Side-chain requirements of a minibinder against GreA

A strand tyrosine, grouped with two phenylalanines, marks the site studied here on the transcription elongation factor GreA from Campylobacterota. The site also takes in two proline-bearing loops and the face of a helix. A helical minibinder of 92 residues serves as the first working design, the standard against which candidates are compared. All structures and effects on binding described here are computational predictions, and none has been measured.

Target sequence: MATEPMTNYGYEKLCAELKNLKEVERPRIVVEIDIARSHGDLKENAEYHAAREKQAFIEARINELGLMLANAQVIDPASLPHNKVSFGSSVKILNLDTDKEFVYTLVGSMESNPSKGLISVSSPIAKALMGKSEGDEVSITLPNGENEFEILEVFYKDIVFEG

Starting binder sequence: KKSNKEKLIEFMKEVNKLVKEVEKKDPEIGPILSHWIKIFRELFKKFEKKLDDDDDDDDFDDFDDDDFDEYELAIWIFLKDFKELLKKYLKQ

In silico complex, binder last:
């Protein structure tokens, strides 16, 4: 029964995928199954079973997207205060060992993308940052070693998900 | 002693083995895992190609290492979480 936080972008993305599966992929695979069934015993066995496996995948995906959407907690990050780290906050952090600065933005797990600095709120660093303020320190153990950070700034700016 | 980049690529190869195991178990991987697999494949393809081209350290010195360092930490965070998600899926 866990809720899944996301922005409207993430929610609409999931809705579009679900609609495509229900309206395009599901009817298409039914036709493919009928065609495979008409091809005769040897051909039908291989093609038919492949099409049925694809159908099972489509139905499972529809069910899982439906459950995700039913449990979605859609949040408008612009409506939250960002004087403490919140969902959708951008956080400027200083690595205390290297003196390098980074800016990360906390988003839903369906919206995460490390190449854009978008980290999932479910990640350990995001959990350590959540509710913290400027000047707070956090640490996290990663496969590359121990990492210690100081929060330099907490702010909000429009989130760029694509591009 | 291995560089941070070499450690990252070796960890990605470890994670890729788990992704291949999950792909054998399709179809019930869920939307979060499906998204993270897509992100991982894009990252792995970049770093695998760059390793083949960048056996010479001069190419690294000519590239903007600050951009790579900026991404590296976020990638470590992602990979740690992704590995644990894959393991959880495979045990169920």
């Amino acid at each position: 029964m866990a809720t899944e936080p996301m922005t409207n972008y993430g929610y609409e993305k999931l809705c579009a995928e679900l609609k495509n599966l229900k309206e395009v992929e599901r009817p298409r695979i039914v036709v493919e199954i009928d065609i495979a069934r008409s091809h005769g015993d040897l051909k039908e066995n291989a093609e038919y079973h492949a099409a049925r496996e694809k159908q099972a995948f489509i139905e499972a995906r529809i069910n899982e997207l439906g459950l995700m959407l039913a449990n979605a907690q859609v949040i408008d990050p612009a409506s939250l205060p960002h004087n403490k780290v919140s969902f959708g906050s951008s956080v400027k952090i200083l690595n205390l060992d290297t003196d390098k600065e980074f800016v990360y933005t906390l988003v839903g797990s369906m919206e995460s993308n490390p190449s854009k600095g978008l980290i999932s709120v479910s990640s350990p660093i995001a959990k350590a940052l959540m509710g913290k303020s400027e000047g707070d320190e956090v640490s996290i153990t990663l496969p590359n070693g121990e990492n210690e950070f100081e929060i330099l700034e907490v702010f909000y700016k429009d989130i760029v998900f694509e591009g | 002693k291995k560089s941070n980049k070499e450690k990252l690529i070796e960890f990605m190869k470890e994670v890729n083995k788990l992704v291949k195991e999950v792909e054998k178990k399709d179809p019930e991987i869920g939307p979060i895992l499906s998204h993270w697999i897509k992100i991982f494949r894009e990252l792995f393809k970049k770093f695998e190609k760059k390793l083949d081209d960048d056996d010479d350290d001069d190419d690294f010195d000519d590239f903007d290492d600050d951009d790579f360092d900026e991404y590296e930490l976020a990638i470590w965070i992602f990979l740690k979480d992704f590995k644990e998600l894959l393991k959880k899926y495979l045990k169920q």

1. The G30→V/I32→A mutant is predicted to bind far less avidly than the working design. In the binder's second helix, G30 makes a backbone hydrogen bond to target E64, and I32 rests against target M68, S109 and M110. The candidate cannot be placed reliably on GreA. Valine may crowd a close approach that glycine permits, although the two substitutions are not separated.

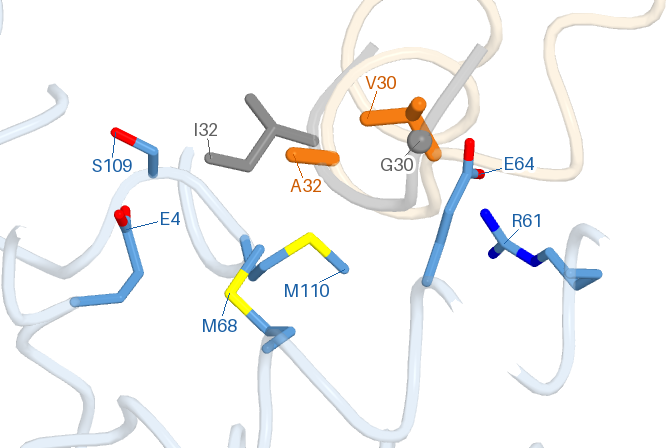
G30→V/I32→A laid onto the earlier pose near target E64, M68, S109 and M110, with old side chains gray, new ones orange and target residues blue. Each close-up shows one of several predicted models, with close polar atoms joined by dashes; only those that persist from model to model count as bonds in the text.

2. When E70→Q is introduced, predicted binding declines. Both side chains, in the binder's third helix, only graze target F102 and Y104, so the local contacts do not explain the result. Farther away, binder I32 loses contact with target S109, and binder W36 loses its hydrogen bond to target S112.

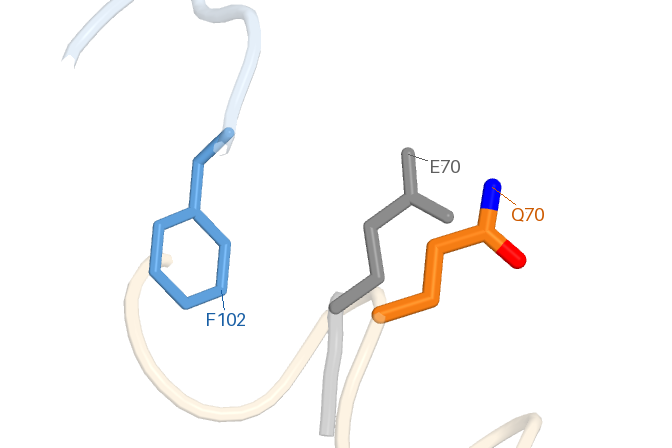
E70→Q beside target F102.

3. Once S34→K/I75→S is made, the binder is expected to grip far more loosely. Binder S34, in the second helix, and I75, in the third, initially just brush target R61 and P114, respectively, yet the candidate has no dependable binding mode. Charge repulsion between lysine and the arginine, or lost hydrophobic support within the binder, could be responsible.

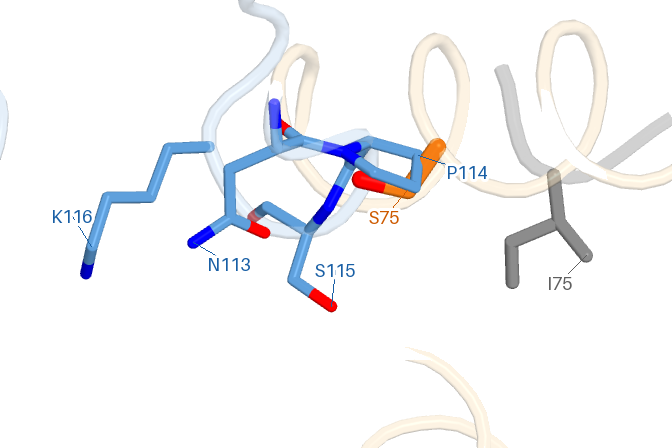
I75→S laid onto the earlier pose near target N113, P114, S115 and K116.

4. Candidate W76→F shows a loss in computed affinity. The tryptophan, in the third helix, covers target P143 and N144, whereas phenylalanine reaches only P143. The smaller, wholly nonpolar ring probably makes a less complete partner for this loop.

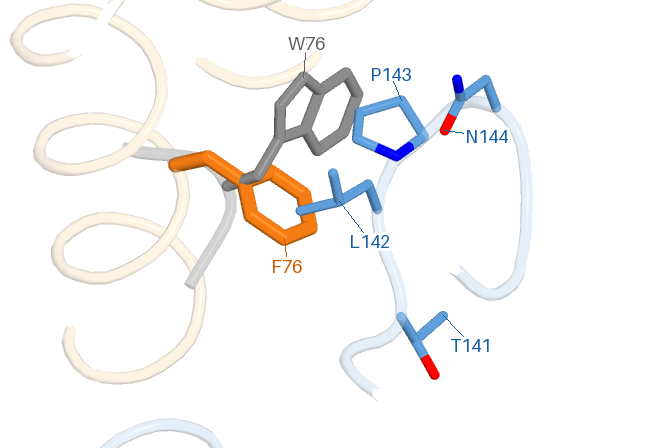
W76→F beside target T141, L142, P143 and N144.

5. Following E28→K/I32→A, the target is predicted to be bound less well. In the second helix, position 28 trades marginal contact with target A60 and E64 for marginal contact with A56. Alanine at 32 retains only a trace of the contact with target M110, and the hydrogen bond from binder W36 to target S112 disappears. Reduced packing may contribute, but neither substitution is isolated here.

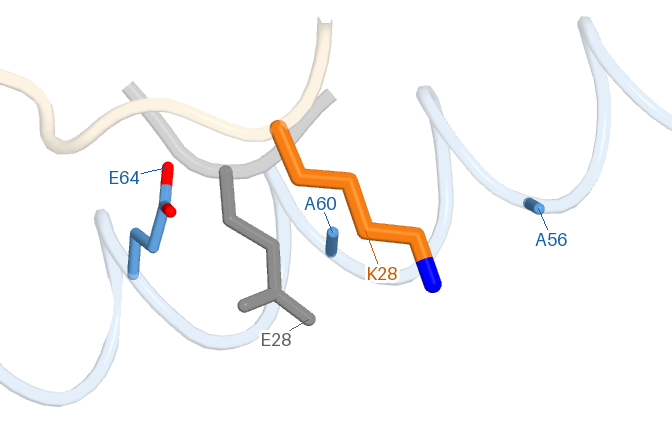
E28→K near target A56, A60 and E64.

6. The I39→R/L73→K mutant is expected to bind far less avidly. In the working design, second-helix I39 lies against target N113 and P114, while third-helix L73 sits among target F102, Y104 and F149. No credible complex emerges for the candidate. Burying a lysine charge among aromatic rings is a plausible cause, though the arginine may share the blame.

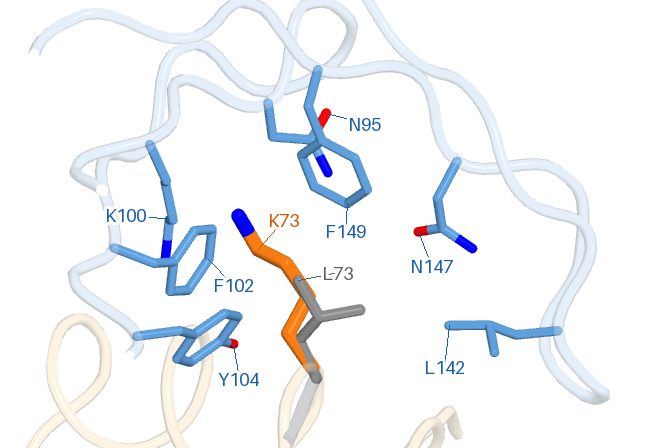
L73→K laid onto the earlier pose among target F102, Y104, L142 and F149.

7. When D26→N is introduced, modelled binding weakens. This binder loop residue moves from the edge of target F57 to lie against K54, and the pose shifts. Binder E28 gains a salt bridge to target R28 but approaches the like-charged target E25, while binder P31 leaves target E64, L65 and M68. The new contacts apparently fail to repay the lost packing between helices.

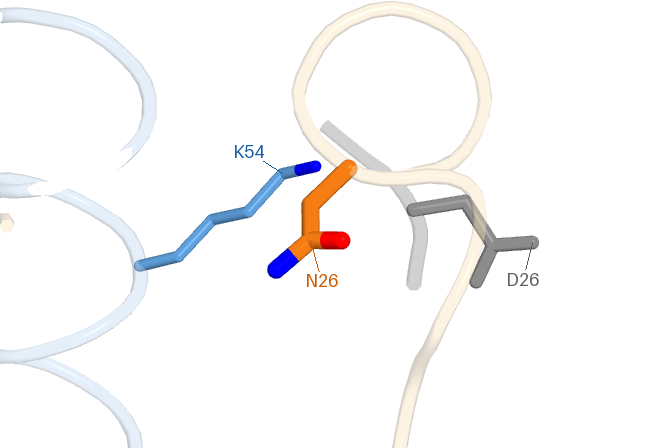
D26→N near target K54, with the old binder laid onto the new pose.

8. Once I32→A/W76→Y is made, the binder is predicted to grip more tightly, and both substitutions enter the working design. Alanine keeps only faint contact with target M68 and M110, while tyrosine meets target L142 and P143 instead of P143 and N144. Binder K7 and F68 also reach P143, and binder D67 reaches target T98. Fuller engagement of these loops may outweigh the second helix's losses, including the W36 hydrogen bond, but neither substitution can be credited alone.

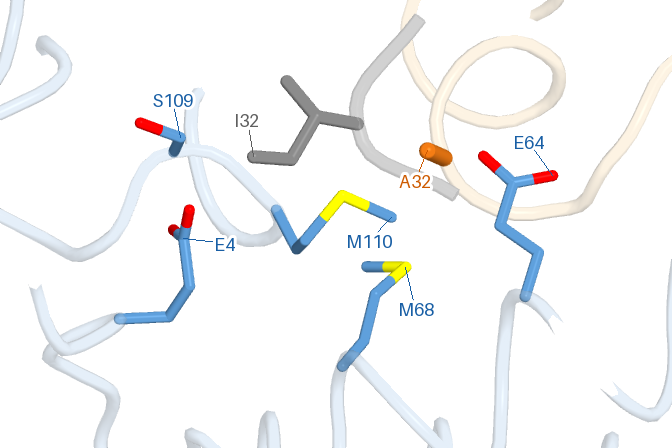
I32→A near target E64, M68, S109 and M110.

9. Candidate L73→G shows a large loss in predicted affinity. Glycine removes the side chain that lies against target F102, Y104 and F149, and the binder no longer docks convincingly. This single substitution suggests that the aromatic cluster needs a hydrophobic partner, although glycine may also destabilize the third helix.

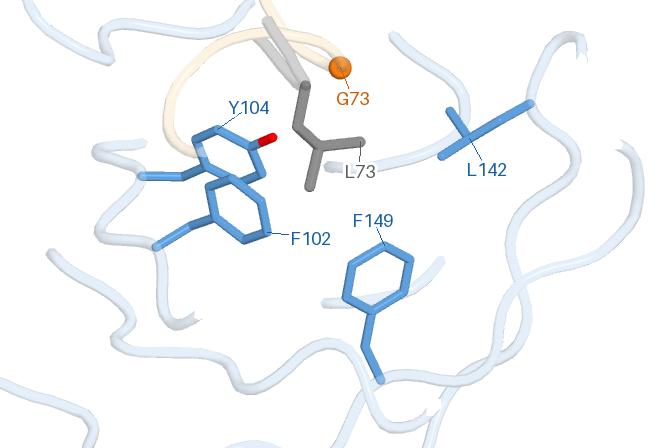
L73→G among target F102, Y104, L142 and F149.

10. Following D66→A/E70→Q, the target is expected to be bound less well. Binder loop position 66 has no persistent target contact in either form. Binder E70, however, now lies along target F102, V103 and Y104 in the working design, hydrogen bonding to the V103 backbone and, through its own backbone, to Y104. Glutamine loses both bonds, and binder H35 loses its bond to the target M110 backbone. Position 70 seems the likelier cause.

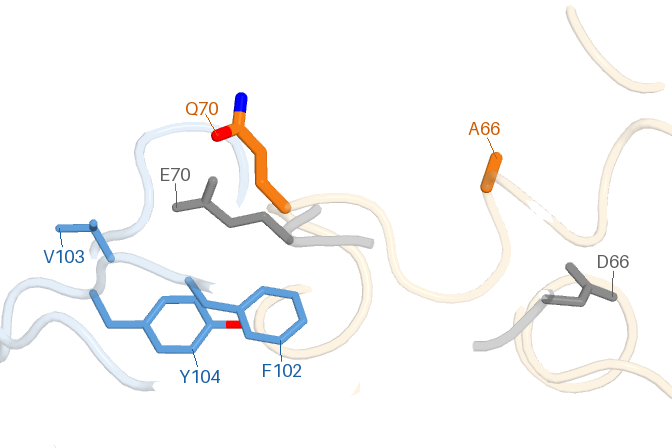
D66→A/E70→Q with target F102, V103 and Y104.

11. The E70→Q mutant of the current working design is predicted to bind less avidly. Close packing and both hydrogen bonds again give way to glancing contact with target F102 and Y104, so this substitution suffices for a decline. A carboxylate may accept a hydrogen bond from the strand better than an amide does, though that cannot explain candidate 2, whose parent lacks the bond.

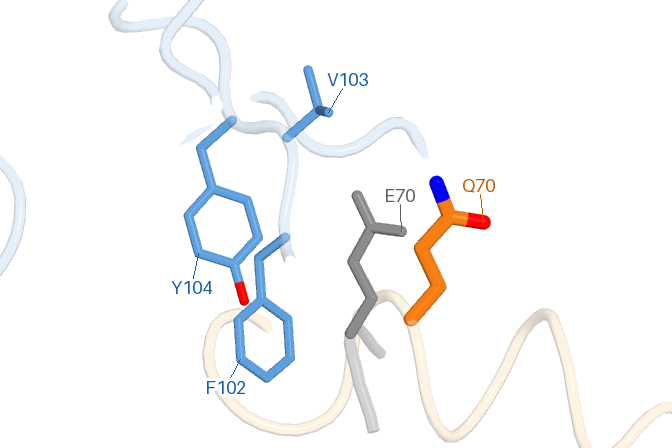
E70→Q beside target F102, V103 and Y104.

12. When P27→K/E70→Q is introduced, computed binding declines. Binder P27, at the start of the second helix, skims target F57, whereas lysine finds no lasting partner. Glutamine again gives up the bonds to target V103 and Y104, which could account for the result and leaves the lysine's own effect unresolved.

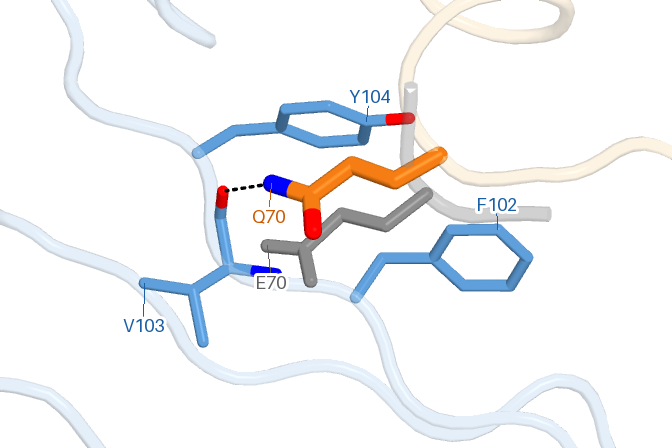
E70→Q alongside target F102, V103 and Y104.

13. Once P31→A/Y71→E is made, the binder is expected to grip more tightly, and the pair is carried forward. In the second helix, proline contacts target R61 and L65; alanine instead nestles against F57, A60 and R61, with a backbone hydrogen bond to R61. In the third helix, glutamate preserves the tyrosine's contact with target S115 and adds a hydrogen bond. Either the compact alanine's fit or the new polar partner for serine could underlie the gain.

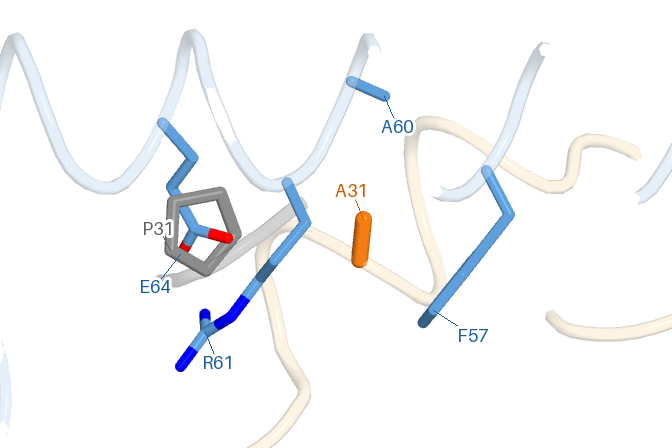
P31→A near target F57, A60, R61 and E64, with the old binder laid onto the new pose.

14. Candidate E28→K shows a gain in modelled affinity and becomes the working design. Glutamate rests on target A60, which lysine scarcely reaches, so direct contacts do not explain the gain. Charge reversal may suit nearby acidic residues such as target E64. Because the same lysine accompanies a decline in candidate 5, any benefit probably depends on the surrounding interface.

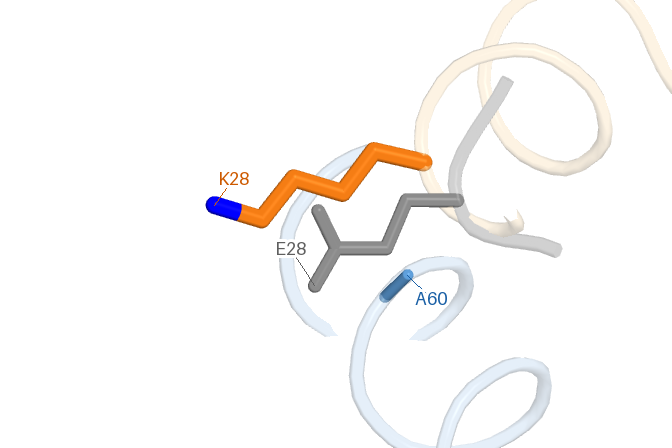
E28→K beside target A60.

15. Following P27→K/S34→K, the target is predicted to be bound less well. Binder P27 and S34 lie against target A56 and R61, and the lysines form salt bridges to target E53 and E17, respectively. However, K34 also places positive charge beside R61, and binder A31 loses its packing against target A60 and R61 along with its hydrogen bond. The salt bridges seem insufficient to offset this disturbance.

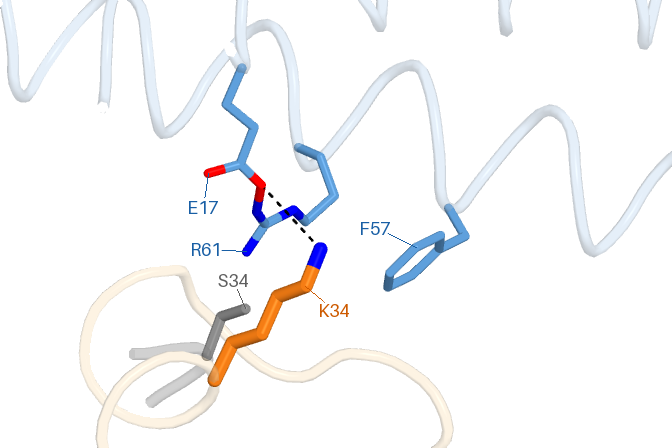
S34→K near target E17, F57 and R61.

16. The P27→K mutant is expected to bind less avidly. The proline's contact with target A56 vanishes without a stable replacement, and binder A31 again parts from target A60 and R61, this time with binder S34 intact. Proline's rigid ring may shape the first turn of the helix in a way that helps it sit against GreA.

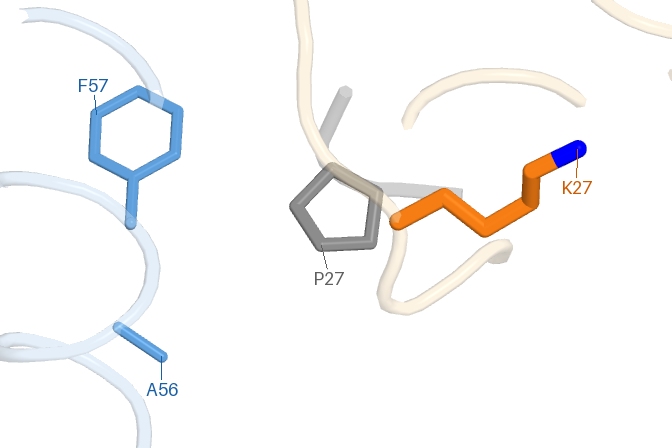
P27→K near target A56 and F57.

17. When I39→V is introduced, predicted binding holds about steady, and the working design keeps isoleucine. Both branched side chains lean on target P114, suggesting that this hydrophobic contact can spare one carbon. Binder K7 loses a hydrogen bond to the target P143 backbone without evident cost.

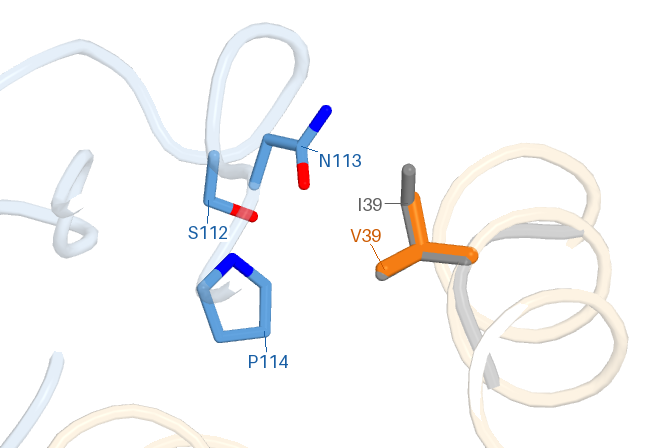
I39→V beside target S112, N113 and P114.

18. Once K1→G/P27→K is made, the binder is predicted to grip more loosely. Its first residue makes no sustained contact with GreA in either form. Position 27 exchanges packing against target A56 for a salt bridge to E53, and binder H35 loses contact with target E111. Although binder K38 no longer lies near the like-charged target K13, the result matches every other candidate lacking P27, pointing to the proline's removal as the probable cause.

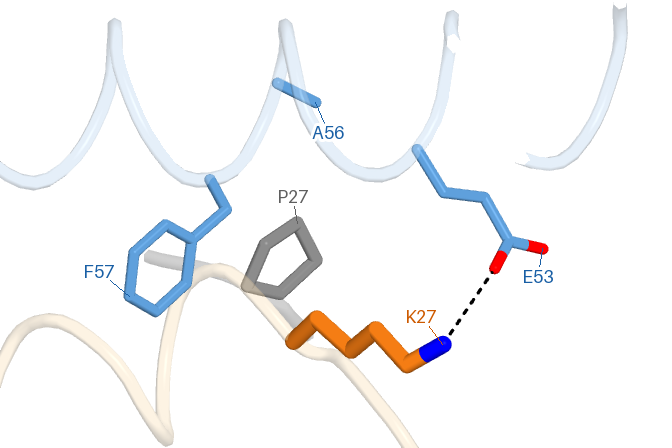
P27→K near target E53, A56 and F57.

The best design overall is candidate 14, which carries E28→K/P31→A/I32→A/Y71→E/W76→Y. It is predicted to bind far better than the starting design, and its interface is modelled with confidence.

Final binder sequence: KKSNKEKLIEFMKEVNKLVKEVEKKDPKIGAALSHWIKIFRELFKKFEKKLDDDDDDDDFDDFDDDDFDEEELAIYIFLKDFKELLKKYLKQ

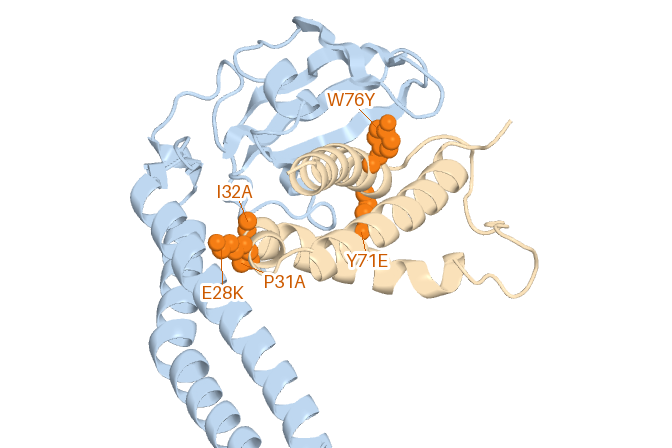
The whole final complex, with the target pale blue, the binder pale orange and side chains that differ from the start shown as orange spheres.

The predictions favor a third helix that brings leucine at 73 to target F102, Y104 and F149, with glutamate at 70 hydrogen bonding to the adjoining strand. Tyrosine at 76 against target L142 and P143, and glutamate at 71 against target S115, are also favored, though each is supported only as half of a pair. Binder H35, A74, I77 and F78 supply further contacts whose importance is untested.

On the second helix, the predictions favor proline at 27, lysine at 28 in the final context, and isoleucine or valine at 39 against target P114. Small alanines at 31 and 32 fit the opposing target helix, again on paired evidence. Best avoided are glycine at 73, glutamine at 70, lysine at 27, asparagine at 26 and phenylalanine at 76. The paired substitutions also counsel caution over bulk at 30, serine at 75 and positive charge at 34, 39 or 73. Overall, modelled binding to this site appears to depend more on close packing and backbone hydrogen bonds than on added salt bridges.